Substitutions in a minibinder against riboflavin kinase

The target is riboflavin kinase from a bacterium of the candidate phyla, possibly a single domain of the enzyme.

Target sequence: MLYNISGKVIKGDGYGRKIGFPTVNLARDFSKEKEFPPDGVYAGTALLDSVEYRAGIVIGPLDKVEAHLIGYAGDAYGKEVTLQIKKFIRDYKKFNTEQELIIQIKKDMELC

Starting binder sequence: SLYDQIMKLTPEQLQRVLARLIKDIKKLGDSPAMRAAKEAFAAQAEKLSRKAGEKPSPKDLATLQAAVAKLFAITSLYKQ

Predicted structure:
Amino acid sequence: MLYNISGKVIKGDGYGRKIGFPTVNLARDFSKEKEFPPDGVYAGTALLDSVEYRAGIVIGPLDKVEAHLIGYAGDAYGKEVTLQIKKFIRDYKKFNTEQELIIQIKKDMELC
Amino acid sequence: SLYDQIMKLTPEQLQRVLARLIKDIKKLGDSPAMRAAKEAFAAQAEKLSRKAGEKPSPKDLATLQAAVAKLFAITSLYKQ
């Protein structure tokens, strides 16, 4: 499955960085029809400053789009990012503990 | 911004966006904070729906924007 999502990076709450997987959060345009794949976790790529990164991409409620760019350690706030969604990994789900979430994210990243 | 996005919409388009967002918040969690945020959004969305055919005031849009921003902040995908 192939899908493109572009947007400017907005500030998130910093939770991904806290748990070791910093993410970019894309600005949302709710005035447009949703052209996103179903909620879930995906493997794909991110284009940022003309550099392509492998990425774990999460689509969630309220059309939320977050991505962890593998190997990127900078601050992307305000920059434009283009995501290519290539492979479905798993459904979006809630976890009972932070440790269970971290374990799952590590597994997800192995598939990117 | 959400304010800028909504200002460009016809009243009909705004009603479709509101209906979509109302449906989508049902997928969110049930913590007391999330429940309060959902209720605040739903109240504002209902107020704007009752004004169908009218362009929302700047105050109404600012209130809607604040409600959506709060839902978005609570809905960190990695916080779960």

All structures and binding changes described here come from a structure prediction model's assessment of each variant, not from measurement.

The first candidate, D24M + F72M + S76H, is predicted to impair binding relative to the starting design. The model cannot place either sequence on the target with confidence, so contacts offer no explanation. The starting design remains the parent sequence, meaning the best so far and the one that takes the next substitutions.

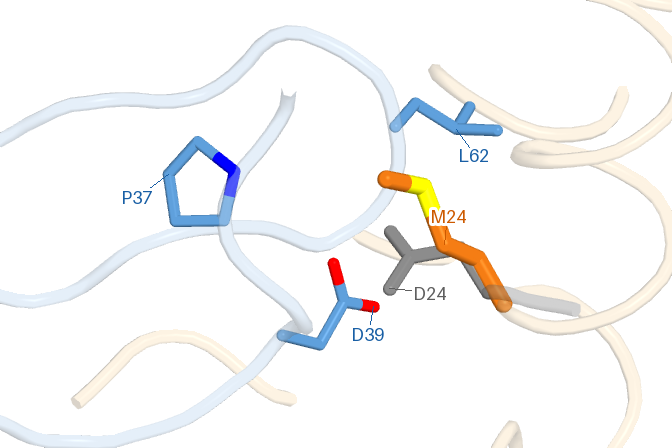
D24M near target Pro37, Asp39 and Leu62, with the old binder overlaid on the new pose, the old side chain gray, the new one orange and target residues blue. Only one of the repeated predictions is pictured each time, with dashes for its possible hydrogen bonds; the discussion ignores those that don't recur across predictions.

L9D + L77K also underperforms in silico. It puts charges in place of two loop leucines, and the binder's placement stays uncertain.

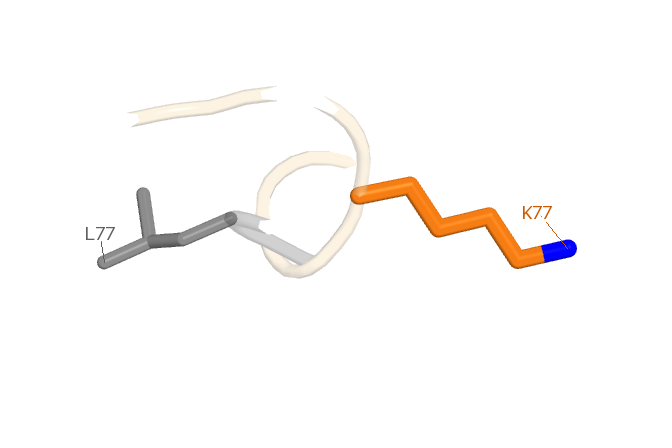
L77K, with no target residue close enough to draw.

With D24Y + V68M, the binder is less likely to bind, by the model. Larger side chains in its second and fourth helices still yield no reliable pose, and the parent sequence stands.

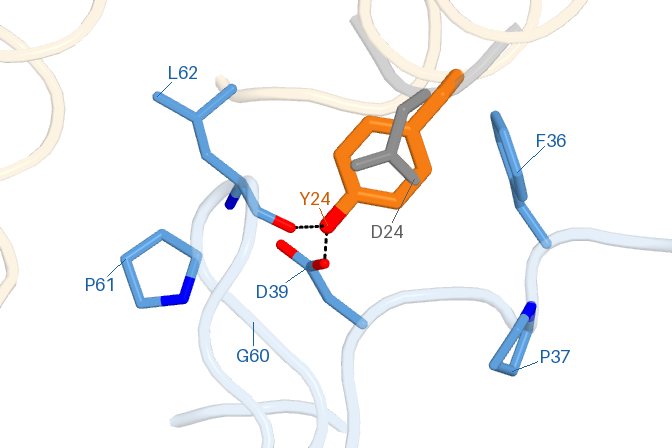
D24Y near target Phe36, Pro37, Asp39, Pro61 and Leu62.

L77P + Y78L + K79A is predicted to improve binding and becomes the parent sequence. A defined pose now appears. In the binder's tail, Pro77 rests on target Tyr15, while Leu78 packs against Phe95, Thr97 and Glu98 and forms a main-chain hydrogen bond with Phe95. Ala79 lies against target Tyr92 and Lys94, its backbone bonding to Tyr92. Proline may stiffen the tail in a shape that suits these bonds, though the three substitutions cannot be credited separately.

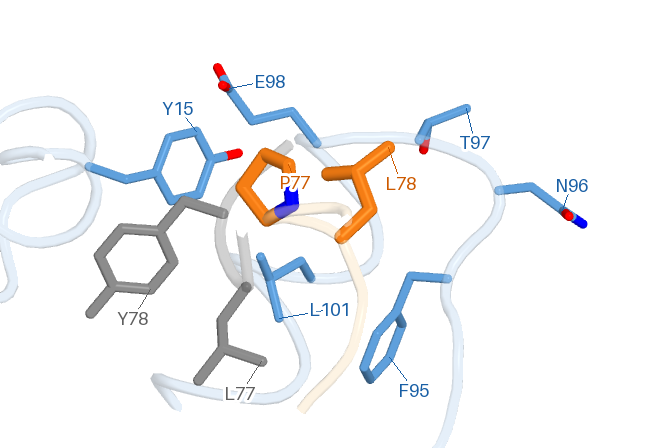
Y78L and L77P among target Tyr15, Phe95, Thr97, Glu98 and Leu101.

L2Y + Q5N underperforms the new parent sequence by a wide margin in silico, and no dependable pose survives. In the parent's first helix, Leu2 touches target Phe30, and Gln5 lies against Asp29 and hydrogen-bonds to the backbone of Arg28 and Phe30. The shorter asparagine may not reach that backbone, or tyrosine may fit poorly beside Phe30.

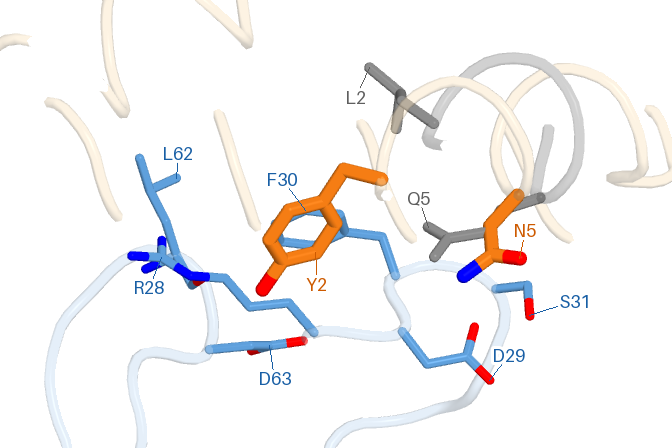
Q5N and L2Y on the earlier pose, near target Arg28, Asp29, Phe30 and Ser31.

Q5H + K27R + G29A is predicted to impair binding severely, again leaving the pose undetermined. Besides Gln5, it replaces binder Lys27, which forms a salt bridge with target Asp39 and lies along Pro61, and Gly29, which only grazes Lys94. Arginine keeps the charge but changes the shape, and alanine restricts a flexible loop, so any of the three could be responsible.

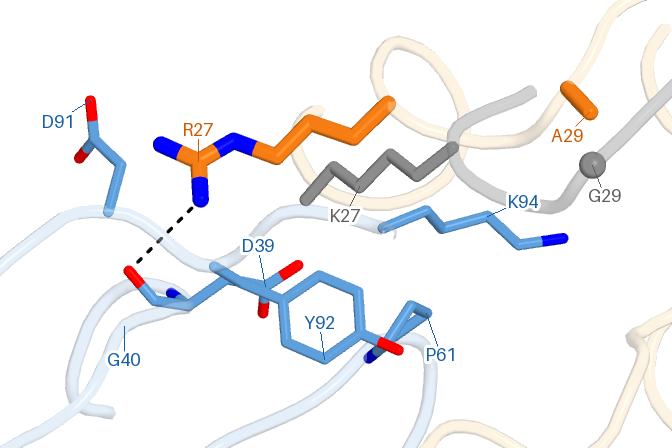
K27R and G29A near target Asp39, Pro61 and Lys94.

V17L + F72L makes the binder much more likely to bind, by the model, and is carried forward. In the second helix, Val17 hardly reaches target Phe30, whereas the longer Leu17 packs against the ring. In the fourth, Leu72 keeps the contacts of Phe72 with target Arg28 and Leu62 but gives up Phe30. Binder Leu21 also leaves Phe30, while Leu28 gains contact with target Leu62 and a backbone hydrogen bond to Lys94. The pair plausibly allows a better fit around this hydrophobic patch.

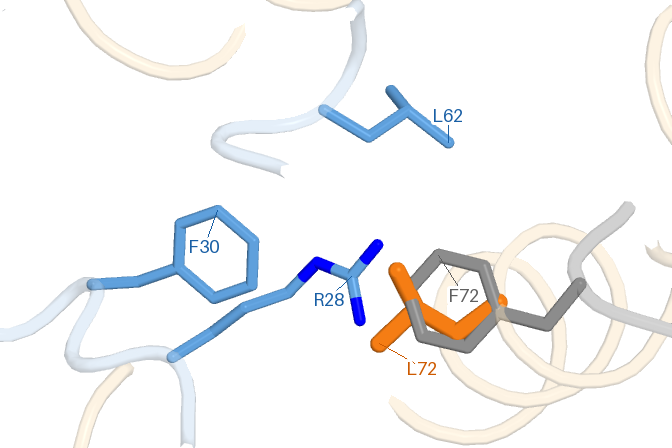
F72L beside target Arg28, Phe30 and Leu62.

V68F + T75E outperforms that design in silico and takes over as the parent sequence. Where Val68 in the fourth helix only brushes target Phe30, Phe68 spans Arg28, Phe30 and Leu62. Binder Leu71 now meets target Leu62 as Leu28 and Leu72 leave it, and the first helix and its following loop gain contacts at Phe30 and Lys32. Position 75 stays peripheral, shifting from target Asp13 toward Lys64 and Tyr92. The added aromatic surface is thus the likelier cause, although it is not tested alone.

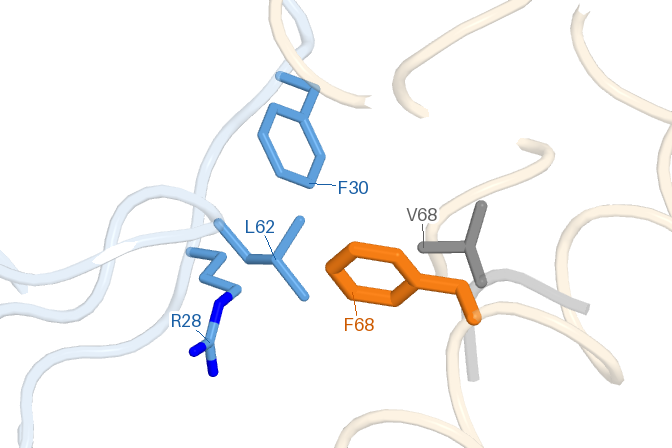
V68F beside target Arg28, Phe30 and Leu62.

A large drop in predicted binding follows Q5V + L28W. Gln5 runs along target Asp29, Phe30 and Ser31 and hydrogen-bonds to the Phe30 backbone. Valine cannot make that bond and keeps only the Phe30 packing. Trp28 still touches target Pro61 but lacks the backbone bond from Leu28 to Lys94. The pose shifts, suggesting that these polar contacts help hold the binder in register.

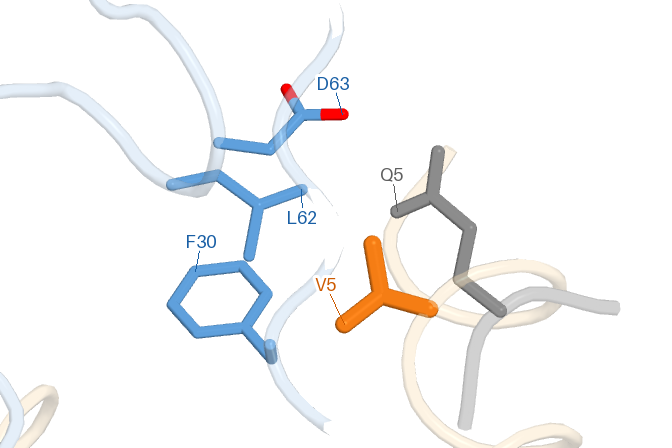
Q5V near target Phe30, Leu62 and Asp63.

F68A + E75I + P77K is far less likely to bind, by the model, and adopts a different pose. Ala68 makes no consistent target contact, Lys77 loses the proline's contact with Tyr15, and Ile75 only skims Leu62. Stripping packing from both the fourth helix and the tail probably leaves too little to fix the orientation.

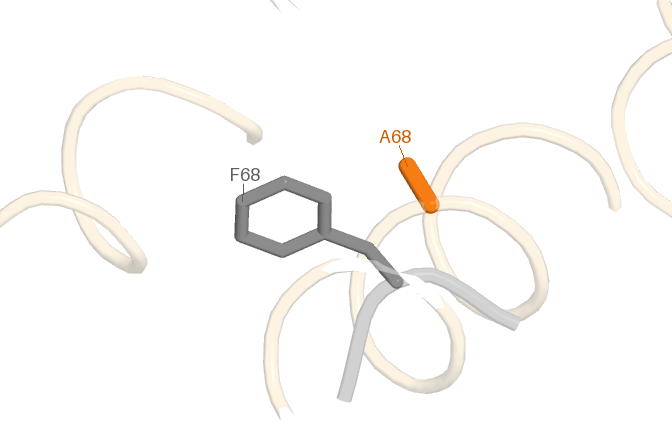
F68A, with no target residue close enough to draw.

K27F + L28T is predicted to weaken binding sharply, and the model no longer settles on a pose. In the parent sequence, both residues lie against target Pro61 and bond through their backbones to Lys94. Phenylalanine cannot replace the salt bridge from Lys27 to Asp39, and threonine offers less nonpolar surface than leucine.

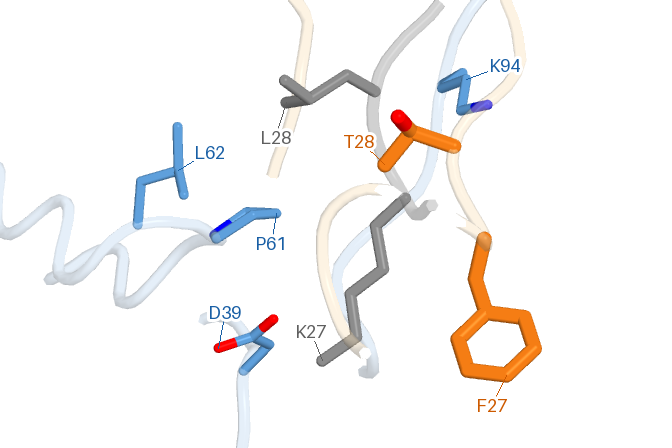
K27F and L28T on the earlier pose, near target Asp39, Pro61, Leu62 and Lys94.

L9F + L78Y falls well short of the parent sequence in silico. Tyr78 preserves the contacts of Leu78 and adds target Tyr15, so the tail does not obviously explain the loss. Phe9 trades target Lys32 for Phe30, while binder Gln5 and Lys8 lose packing on Ser31, and Gln5 on Phe30 too. The bulkier residue at position 9 may be displacing the first helix.

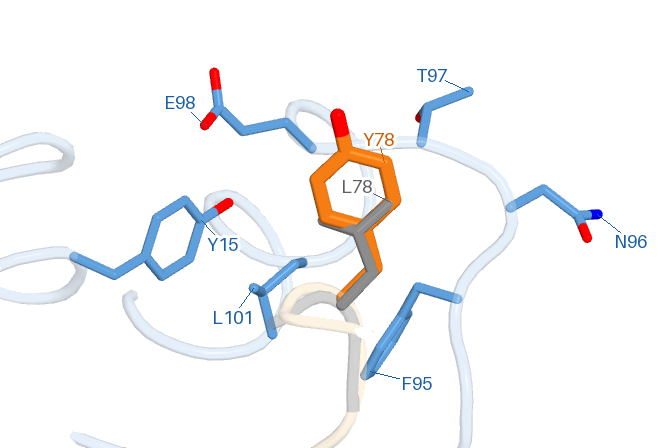
L78Y among target Tyr15, Phe95, Thr97 and Glu98.

For I25V + P77I + L78A, the model predicts greatly impaired binding and gives no trustworthy placement. The substitutions shorten the side chain that meets target Leu62, remove the proline on Tyr15 and cut back the leucine against Phe95, Thr97 and Glu98. Poorer packing and a looser tail could both contribute.

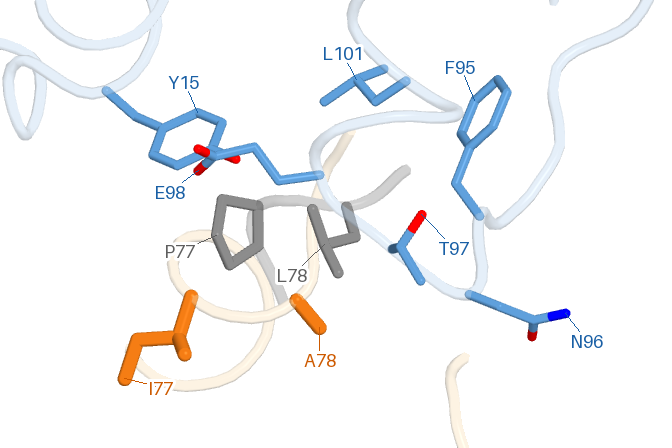
L78A and P77I on the earlier pose, near target Tyr15, Phe95, Thr97 and Glu98.

Q5M + F68I underperforms heavily in silico. Met5 covers the same target residues as glutamine but loses the hydrogen bond to Phe30, and Ile68 makes only glancing contact with Phe30. Binder Glu75 gains salt bridges with target Arg28 and Lys64, which apparently do not make up for the lost bond and aromatic packing.

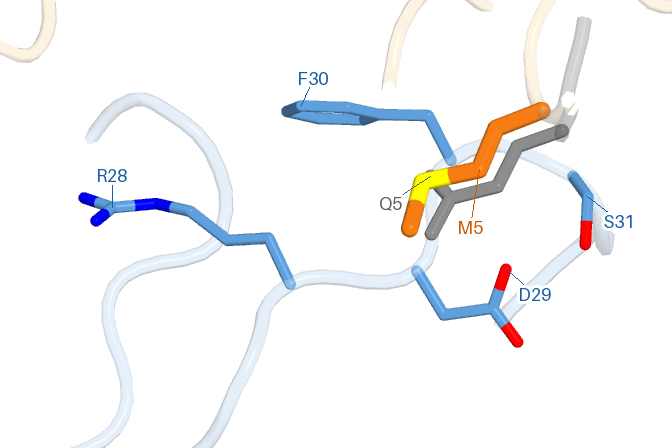
Q5M beside target Arg28, Asp29, Phe30 and Ser31.

K51R + L72R + L78Y leaves the binder much less likely to bind, by the model. Position 51 has no lasting target contact in either form. Arg72 leaves target Arg28 for Leu62 and a salt bridge with Asp63, while Tyr78 keeps the backbone bond to Phe95 but packs on Tyr15 instead of it. Binder Leu2, Gln5 and Leu9 lose contacts with target Phe30, Ser31 and Lys32, respectively, which may outweigh the new charge pairing.

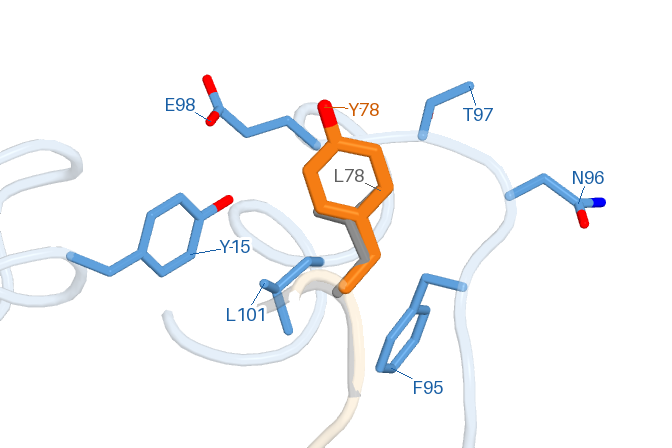
L78Y near target Tyr15, Phe95, Thr97 and Glu98.

Predicted binding deteriorates markedly with L2Y + R16K + K27F, and the pose becomes uncertain. This candidate alters the leucine on target Phe30, shortens the arginine that pairs with Glu33 and removes the charge facing Asp39. L2Y and K27F have each accompanied a lost pose before, so little can be concluded about R16K.

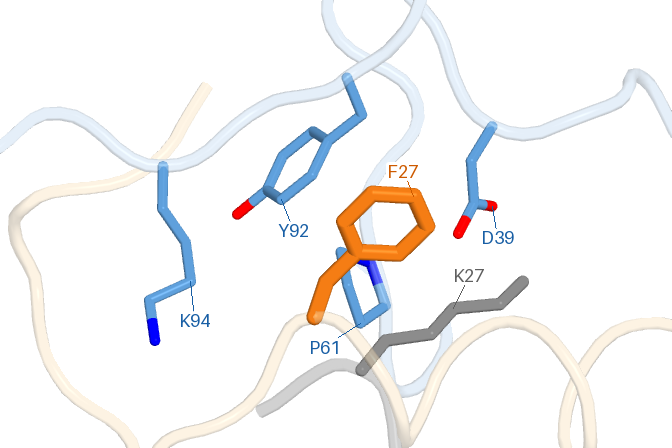
K27F near target Asp39, Pro61, Tyr92 and Lys94.

D24P + K27R is predicted to impair binding substantially. Binder Asp24 sits close to the like charges of target Asp39 and Asp63, yet it packs on Pro61 and Leu62 and hydrogen-bonds to the Leu62 backbone. Pro24 retains only a faint contact with Leu62 and may distort the second helix. Arg27 holds none of the lysine's contacts, and binder Gln5 loses its bond to target Phe30.

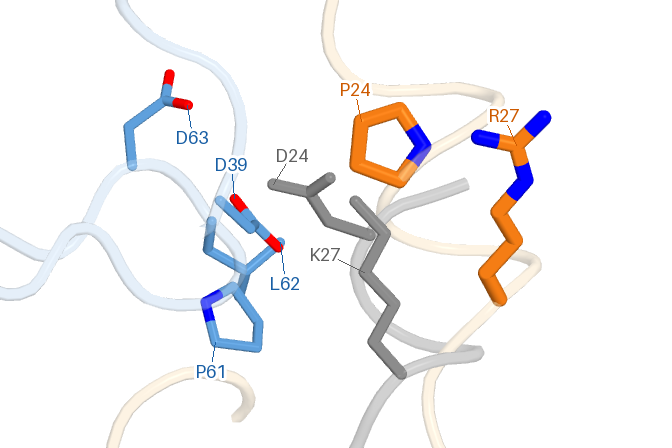
D24P and K27R near target Asp39, Pro61, Leu62 and Asp63.

The best design overall combines L77P + Y78L + K79A, V17L + F72L and V68F + T75E. It far outperforms the starting design in silico, and its interface is predicted with confidence.

Final binder sequence: SLYDQIMKLTPEQLQRLLARLIKDIKKLGDSPAMRAAKEAFAAQAEKLSRKAGEKPSPKDLATLQAAFAKLLAIESPLAQ

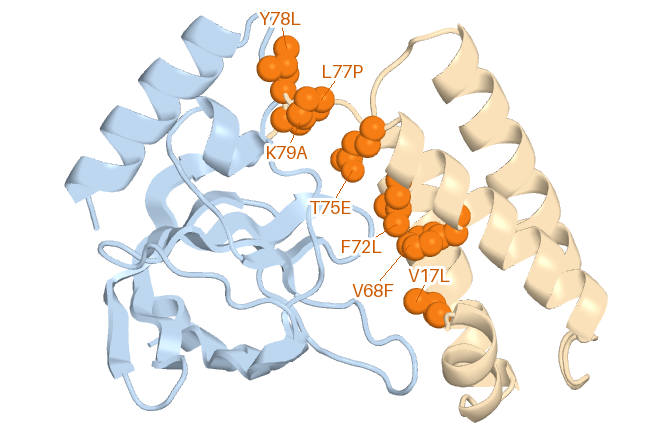
The final complex, with the target pale blue, the binder pale orange and side chains that differ from the start as orange spheres.

The predictions favor hydrophobic cover over target Phe30 and Leu62, with an aromatic Phe68 bridging them, supported by binder leucines 2, 17, 21 and 71, Ile25, and Leu72 on the neighboring target Arg28. Around this core they favor polar side chains of the right reach: Gln5 and Asp24 bonding to the target's backbone, and Arg16, Arg20 and Lys27 pairing with target Glu33, Asp63 and Asp39, respectively. The tail forms a second anchor, with Pro77 on target Tyr15, Leu78 bonded to Phe95, a small Ala79 against Tyr92 and Lys94, and Gln80 reaching Val58, Leu101 and Ile105.

The predictions disfavor candidates that replace Gln5 or Lys27, even conservatively, shrink Phe68, lose Pro77 or Leu78, put aromatic side chains at positions 2, 9 or 28, or place proline in the second helix. They also give no support to trading established packing for extra salt bridges. Every substitution was made alongside others, so these preferences are firmer for the combinations than for any one residue.